Student: The target is a histidine kinase/HSP90-like ATPase domain-containing protein from Thermobifida.

Target sequence: MSLHAAHPLHPTQSARARWFPGRPGSISQVRRFIAEELPSHPRQDDAILLTSELATNAIEHTRSGQHGDGFFVTVEHTCTEIVRITVHDSGNRQQTPHVTKPETDDEHGRGLFIVDALADRWGSRKGWHGQETWFEI

Starting minibinder: QRPLLVEFIDRDNIDDVIARSSERVRRVLRRIRRLLRRRPGKIRGFGLFQRGDRVAIVYAIVDEDGDPETREVNINSDDVERAERELDALQ

In silico complex, binder last:
């Protein structure tokens, strides 16, 4: 049984969200946002990589890339070093909620492959007005 | 402890979101709704973000160069009054 160090008993949980236009130029700003939110996180580089992949997917493969549209990125801090990052995009069509199966879409599945390989946990959900993809590190 | 709940808001659902929201959320969202109607290019992307008892409204105001500037309004703080003043000035 390892002796656990004292940690704050009140969870210091915070969330920051930022909206980005759905254009390629936003990727550098997304990377900056993640770097600013995780200044000393041991997995900052992974978080930047994975968020960039999800943001690129939002820009290239959803309505978030259409003129005037965009996406949100949220960063949730827990009382540990675990962080959840979520990309919220506008989706592709009027939709019925369904299970996403990336294994049959090589171009779209490539981004989720790296998320699955590097993230501690991840998930995706589609709704009536958009979709979200999240990961934890 | 609880996950972050996020709801995109747009012209189609903003009335429904206002109707089921607290008074402080409604104060901000009504102003956003008015701005959407009067100056539709001035405000972009907005959502209601909730984790436990903490609620925030996030939106972007587009400056004269077309660059968005994100605002995060924490409902239980002075952010609400600041947002009201800014949004009123943009009408």
């Amino acid at each position: 049984m390892s002796l656990h160090a004292a940690h704050p008993l009140h969870p210091t949980q915070s969330a920051r969200a930022r909206w980005f236009p759905g254009r390629p130029g936003s990727i550098s700003q997304v990377r900056r946002f993640i770097a600013e939110e995780l200044p000393s996180h041991p997995r900052q580089d992974d978080a930047i990589l994975l968020t960039s992949e999800l943001a690129t997917n939002a820009i290239e493969h959803t309505r978030s890339g259409q003129h005037g549209d965009g996406f949100f990125v949220t960063v949730e801090h827990t009382c540990t070093e675990i962080v959840r990052i979520t990309v919220h995009d506008s989706g592709n069509r009027q939709q019925t909620p369904h299970v996403t199966k990336p294994e049959t879409d090589d171009e779209h599945g490539r981004g989720l492959f790296i998320v699955d390989a590097l993230a501690d946990r991840w998930g995706s959900r589609k709704g009536w007005h958009g979709q979200e993809t999240w990961f934890e590190i | 402890q609880r996950p972050l709940l996020v709801e995109f808001i747009d012209r189609d659902n903003i009335d429904d979101v206002i109707a089921r929201s607290s008074e402080r959320v409604r104060r901000v969202l009504r102003r956003i709704r008015r701005l959407l109607r009067r100056r539709p290019g001035k405000i972009r992307g907005f959502g209601l973000f909730q984790r436990g008892d903490r609620v925030a409204i996030v939106y972007a105001i587009v400056d004269e160069d077309g660059d968005p500037e994100t605002r995060e309004v924490n409902i239980n703080s002075d952010d609400v009054e600041r947002a009201e003043r800014e949004l009123d000035a943009l009408q």

Tutor: All structures and binding changes here are computed predictions, not measurements.

Student: What does the first step, G45M, do?

Tutor: The binder's G45 lightly touches target W19 and F72. The variant ranks worse than the start and has no reliable pose. Methionine may need more room than those rings leave.

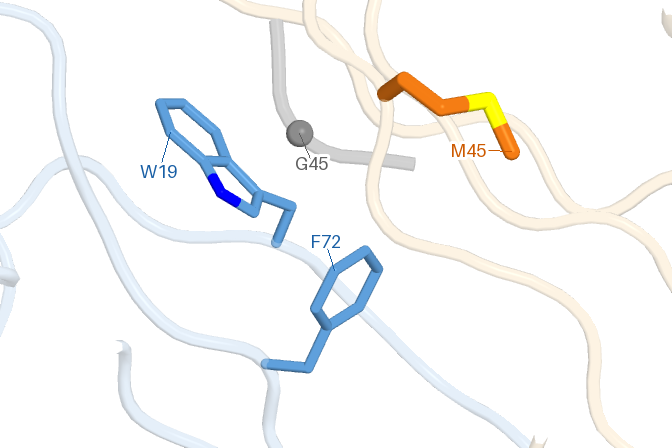
G45M laid onto the earlier pose near target W19 and F72, with the old residue gray, the new orange and target residues blue. Throughout, dashed lines are the polar contacts of just the one model drawn; the text counts only contacts that most of the models share.

Student: And L4G+F8V?

Tutor: Binder L4, in a loop, rests against target T74 and E76; F8, on the first strand, meets target F72, H88 and D89. Predicted affinity is about unchanged, so the start remains the current lead. In a shifted pose, V8 keeps H88 and G4's backbone hydrogen-bonds to E76, perhaps offsetting lost packing.

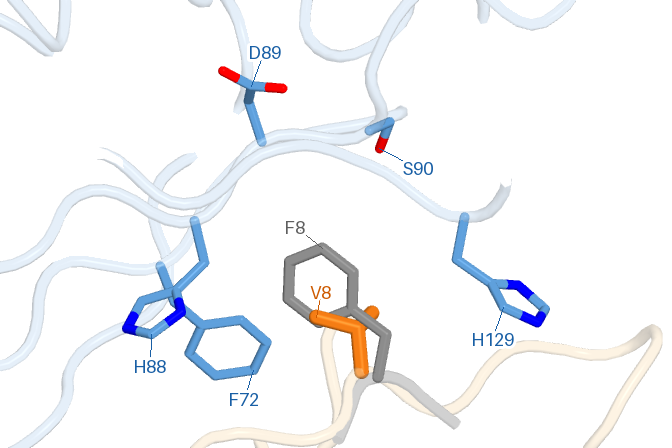
F8V with target F72, H88, D89, S90 and H129.

Student: What about R51P+E72P?

Tutor: Binder R51 forms a salt bridge with target E76, while E72 grazes target A15, R16 and A17. This is a poorer predicted binder, with no dependable placement. Proline could distort either strand, and it also removes R51's charge.

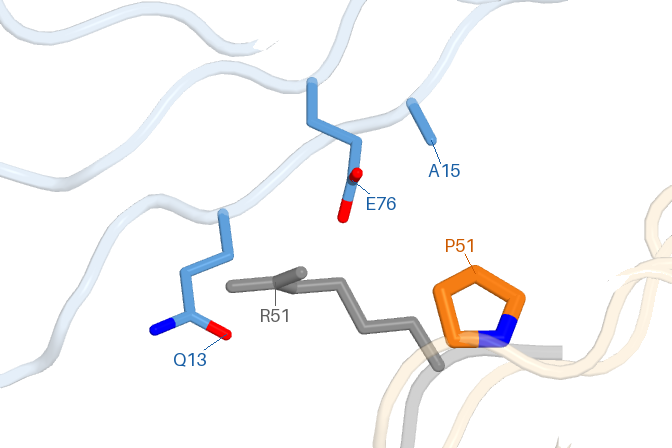
R51P laid onto the earlier pose, with target Q13, A15 and E76.

Student: How does L4K+G47W fare?

Tutor: L4 contacts target T74 and E76, and G47, on the second strand, just reaches target F72. The pair ranks far worse, leaving the pose uncertain. Tryptophan may crowd F72, though its effect cannot be separated from lysine's.

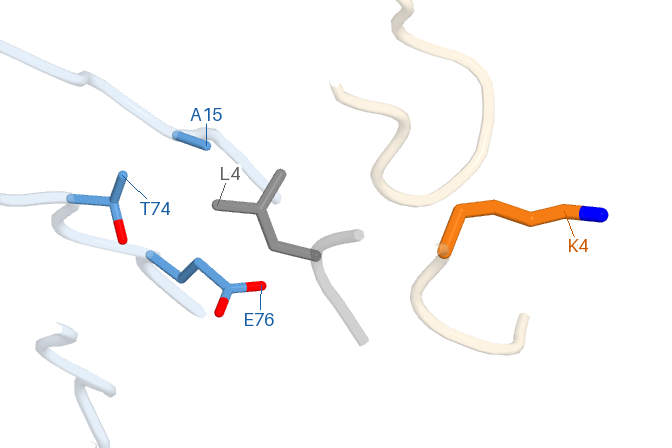
L4K laid onto the earlier pose, with target A15, T74 and E76.

Student: What happens with T70I?

Tutor: T70, on the binder's fourth strand, lies against target R18 and hydrogen-bonds to the backbone of W19. Predicted affinity is far lower, and no clear pose emerges. Isoleucine is branched like threonine but lacks its hydroxyl, suggesting that the hydrogen bond matters.

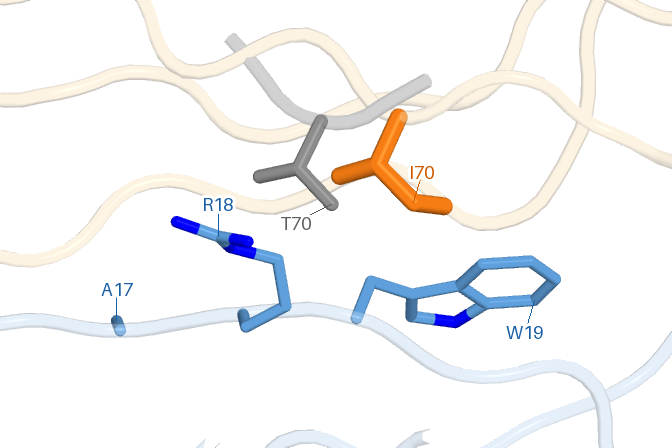
T70I with target A17, R18 and W19.

Student: And G45I+D67E?

Tutor: G45 skims target W19 and F72; binder D67 has no lasting target contact. The variant ranks far worse and cannot be placed reliably. Crowding at position 45 would fit the methionine result, although D67E may contribute.

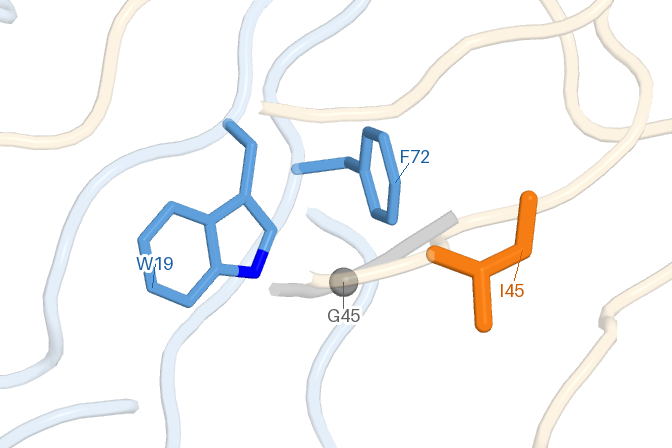
G45I laid onto the earlier pose, with target W19 and F72.

Student: What comes of F8T+G45Y?

Tutor: F8 sits against target F72, H88 and D89, with G45 near target W19 and F72. This is a much poorer predicted binder, without a trustworthy pose. Shrinking F8 is tolerated in L4G+F8V, so suspicion falls on tyrosine's bulk, but neither substitution is isolated.

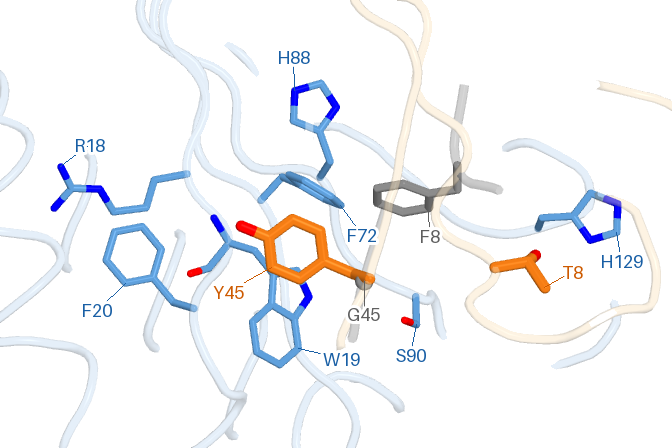
F8T+G45Y laid onto the earlier pose, with target residues including W19, F72 and H88.

Student: How about L4M+A60G?

Tutor: L4 meets target T74 and E76, and A60, on the third strand, touches target W19. Predicted affinity is lower and the pose unresolved. Glycine may remove useful packing or loosen the strand, though methionine could also be responsible.

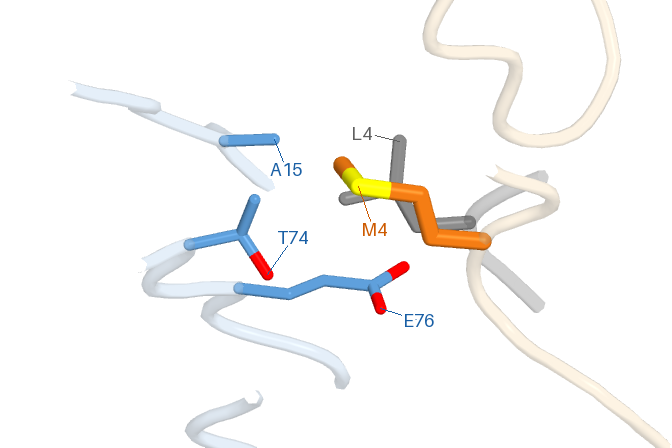
L4M with target A15, T74 and E76.

Student: What does L4P+R44A do?

Tutor: L4 again starts against target T74 and E76, while R44, on the second strand, leans on target W19. The pair ranks better and becomes the current lead. A44 retains W19, P4 only brushes target E132, and binder L5 now packs against E132. A small side chain may suffice beside W19, but the credit cannot be divided.

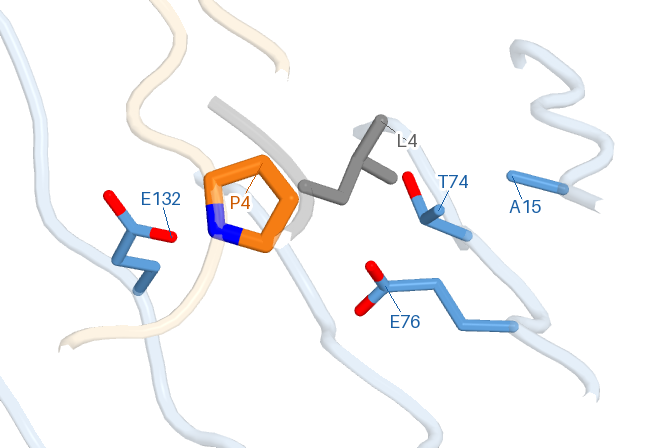
L4P with target A15, T74, E76 and E132.

Student: And F46V on that design?

Tutor: F46, on the second strand, has only marginal contact with target F72. Predicted affinity is far higher, making this the current lead. V46 is just as marginal, while binder P3 gains a backbone hydrogen bond to target R125. The local contacts don't explain so large a gain; valine's preference for strands may help.

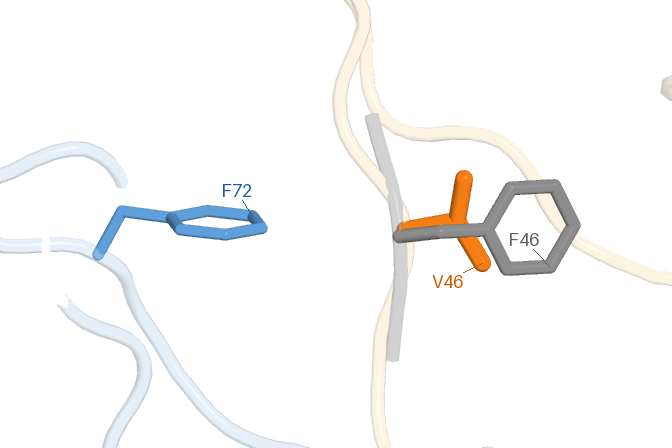
F46V with target F72.

Student: Where does A44I rank?

Tutor: A44 rests on target W19. The variant ranks worse than the current lead, although isoleucine keeps that contact. Its branched bulk may fit the ring less comfortably.

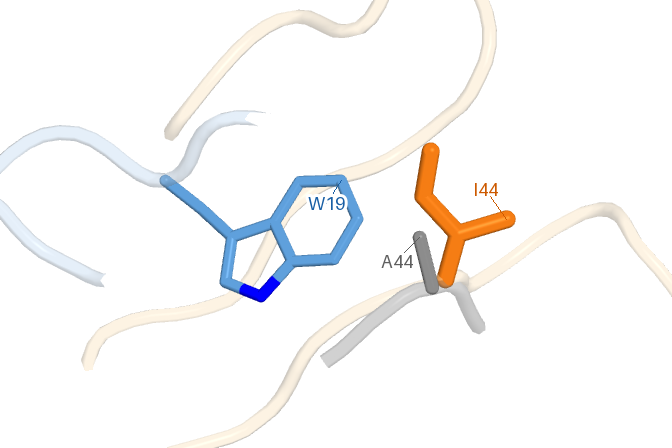
A44I with target W19.

Student: What about R2D?

Tutor: The binder's loop residue R2 makes a backbone hydrogen bond to target R125, bringing like charges close. The ranking is about the same, and the substitution is not kept. The backbones of binder D2 and Q1 now bond to target R84, and P3 packs against R125, possibly an even trade.

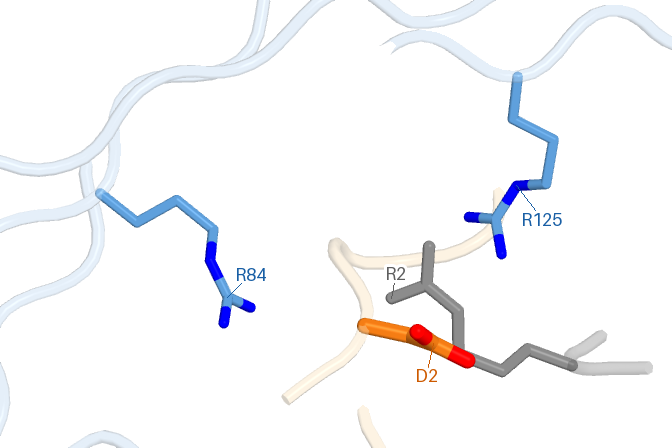
R2D with target R84 and R125, the old binder laid onto the new pose.

Student: How does V46M+R51H compare?

Tutor: In the current lead, V46 grazes target F72, and R51 only skims target A15, R16 and A17. The result is a poorer predicted binder. H51 packs against target E76 and M46 remains peripheral, so the contacts offer no clear cause.

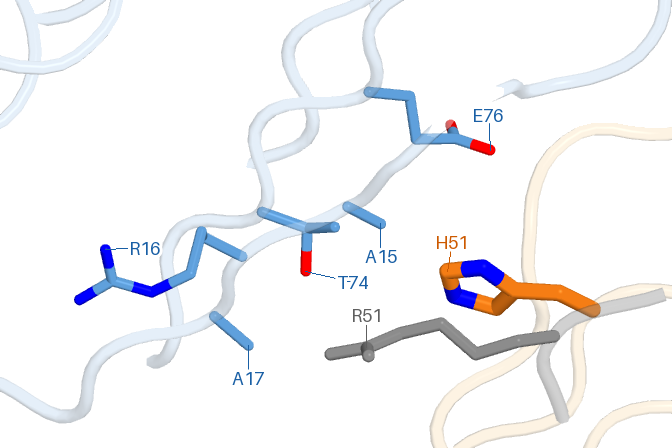
R51H with target A15, R16, A17, T74 and E76.

Student: And R2E+V46F?

Tutor: R2 has its backbone bond to target R125, and V46 its light contact with target F72. Predicted affinity is far lower. E2 hardly reaches target L9 and R125, and binder P3 loses its bond to R125. Restoring phenylalanine is the likelier cause, since it reverses a large gain.

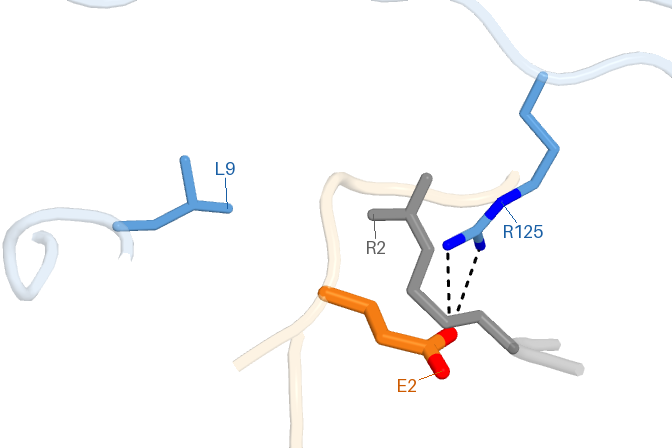
R2E with target L9 and R125, the old binder laid onto the new pose.

Student: What follows from V46L+E72W?

Tutor: V46 brushes target F72, and binder E72 brushes target A15, R16 and A17. This step ranks about level, so the current lead stays. W72 packs against target A15, A17 and T74. The pose shifts, moving binder V6 from target H88 to G130 and Q131 and separating binder V58 from A17. Gains and losses may cancel.

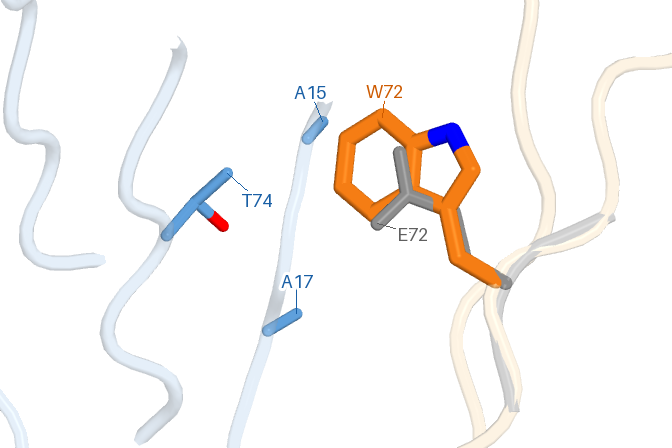
E72W with target A15, A17 and T74, the old binder laid onto the new pose.

Student: What does F49Q do?

Tutor: F49, on the second strand, nestles against target A17, F72 and H88. The variant ranks worse. Glutamine hydrogen-bonds to target T74, which apparently cannot replace an aromatic ring on this largely nonpolar patch.

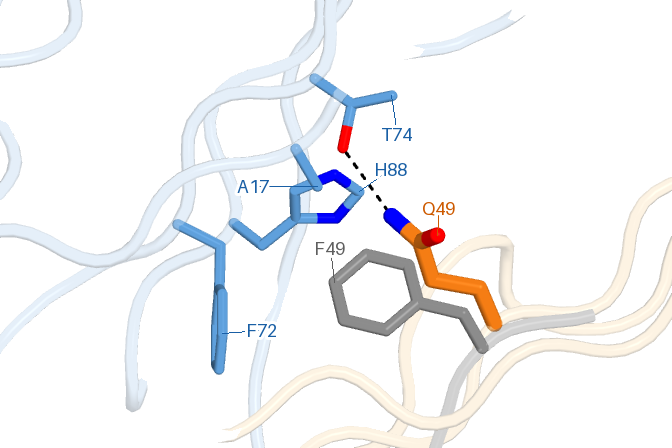
F49Q with target A17, F72, T74 and H88.

Student: How about P4L+L5E?

Tutor: P4 scarcely touches target R125, while L5 lies against target H88 and E132. This is a better predicted binder and becomes the current lead. L4 packs against target T74 and H88, and E5 only grazes target R125 and E132. Binder Q1, E7 and E72 gain contacts with target P11, H129 and R16, respectively. Leucine may seat the loop better, though either substitution could drive the gain.

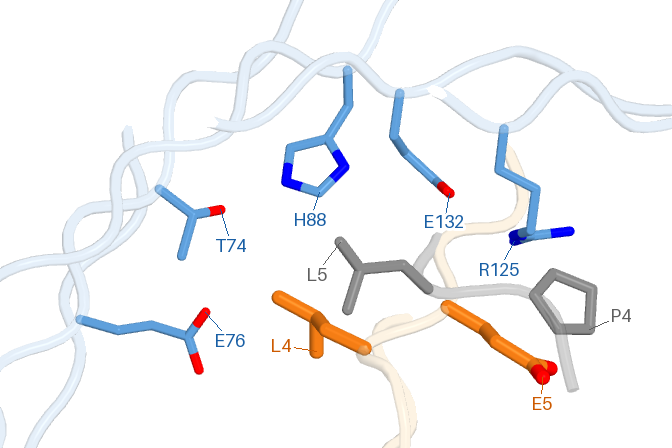
P4L+L5E with target T74, E76, H88, R125 and E132, the old binder laid onto the new pose.

Student: And L4I+E7L?

Tutor: L4 contacts target T74 and H88, and E7, on the first strand, contacts target H129. Predicted affinity is lower. L7 keeps H129, but I4 has no stable contact, and the shifted pose loses packing at target P11, F71 and R16. Isoleucine's shape may suit the loop less well, though E7L could share the blame.

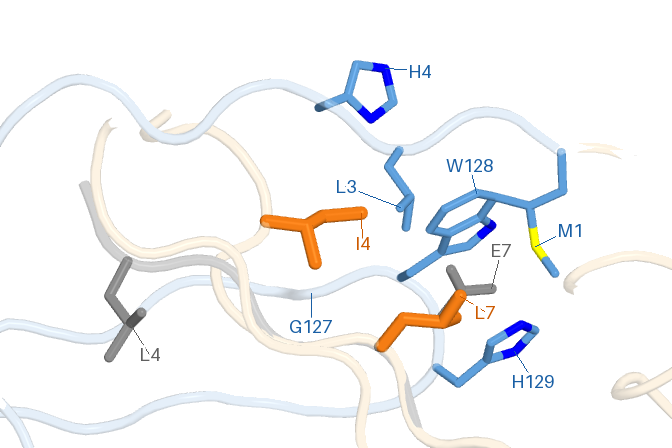
L4I+E7L with target residues including G127, W128 and H129, the old binder laid onto the new pose.

Student: What happens with Q1M+V6L?

Tutor: Q1 touches target P8, P11 and T12 and hydrogen-bonds to T12; V6 rests on target H88. The pair ranks worse. M1 keeps only P11. L6 adds target F72 and a backbone hydrogen bond to target E132, but binder F8 loses target F71, and R51 nears the like-charged target R84. Losing glutamine's hydrogen bonds is one plausible cost.

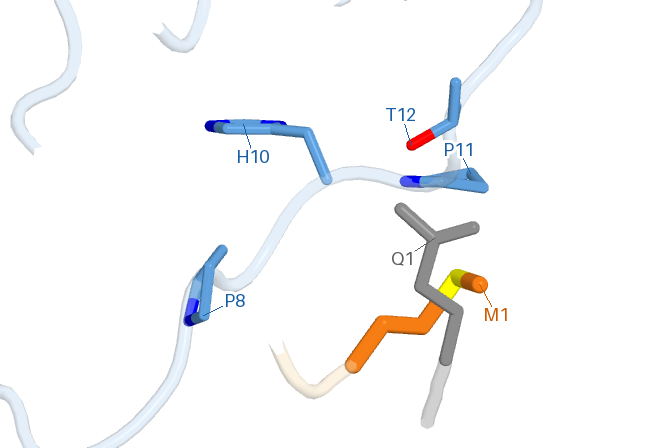
Q1M with target P8, H10, P11 and T12.

Student: Which design ranks best overall?

Tutor: The one from the P4L+L5E step. It differs from the start by L5E+R44A+F46V, with far higher predicted affinity and a confidently modelled interface.

Final sequence: QRPLEVEFIDRDNIDDVIARSSERVRRVLRRIRRLLRRRPGKIAGVGLFQRGDRVAIVYAIVDEDGDPETREVNINSDDVERAERELDALQ

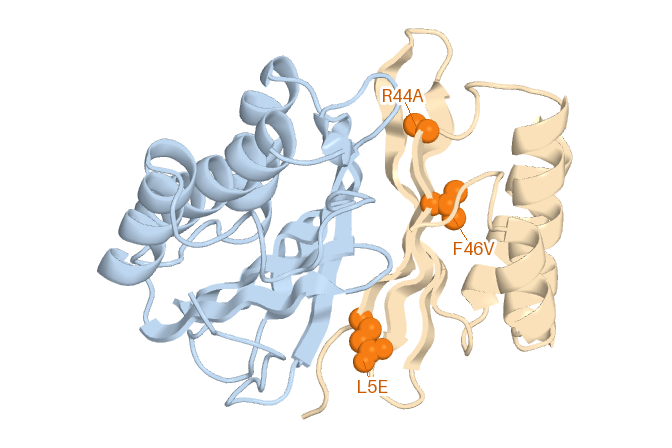
The final complex, with the target pale blue, the binder pale orange and side chains differing from the start as orange spheres.

Student: What does this target want from a binder?

Tutor: The predictions favor nonpolar strand residues over two patches. Binder V6, F8, F49 and V58 cover the area around target A17, F72 and H88, with phenylalanine preferred to glutamine at 49. Compact A44, A60 and P68 meet target W19. Hydrogen bonds from T70 and probably Q1 support this packing, alongside R51's salt bridge to target E76. Valine is favored at binder position 46 despite little contact, as is L4 paired with E5.

They argue against enlarging G45, putting isoleucine at 44 or 70, and restoring phenylalanine at 46. Paired substitutions also suggest, less firmly, avoiding bulk at 47 and prolines at strand positions 51 and 72.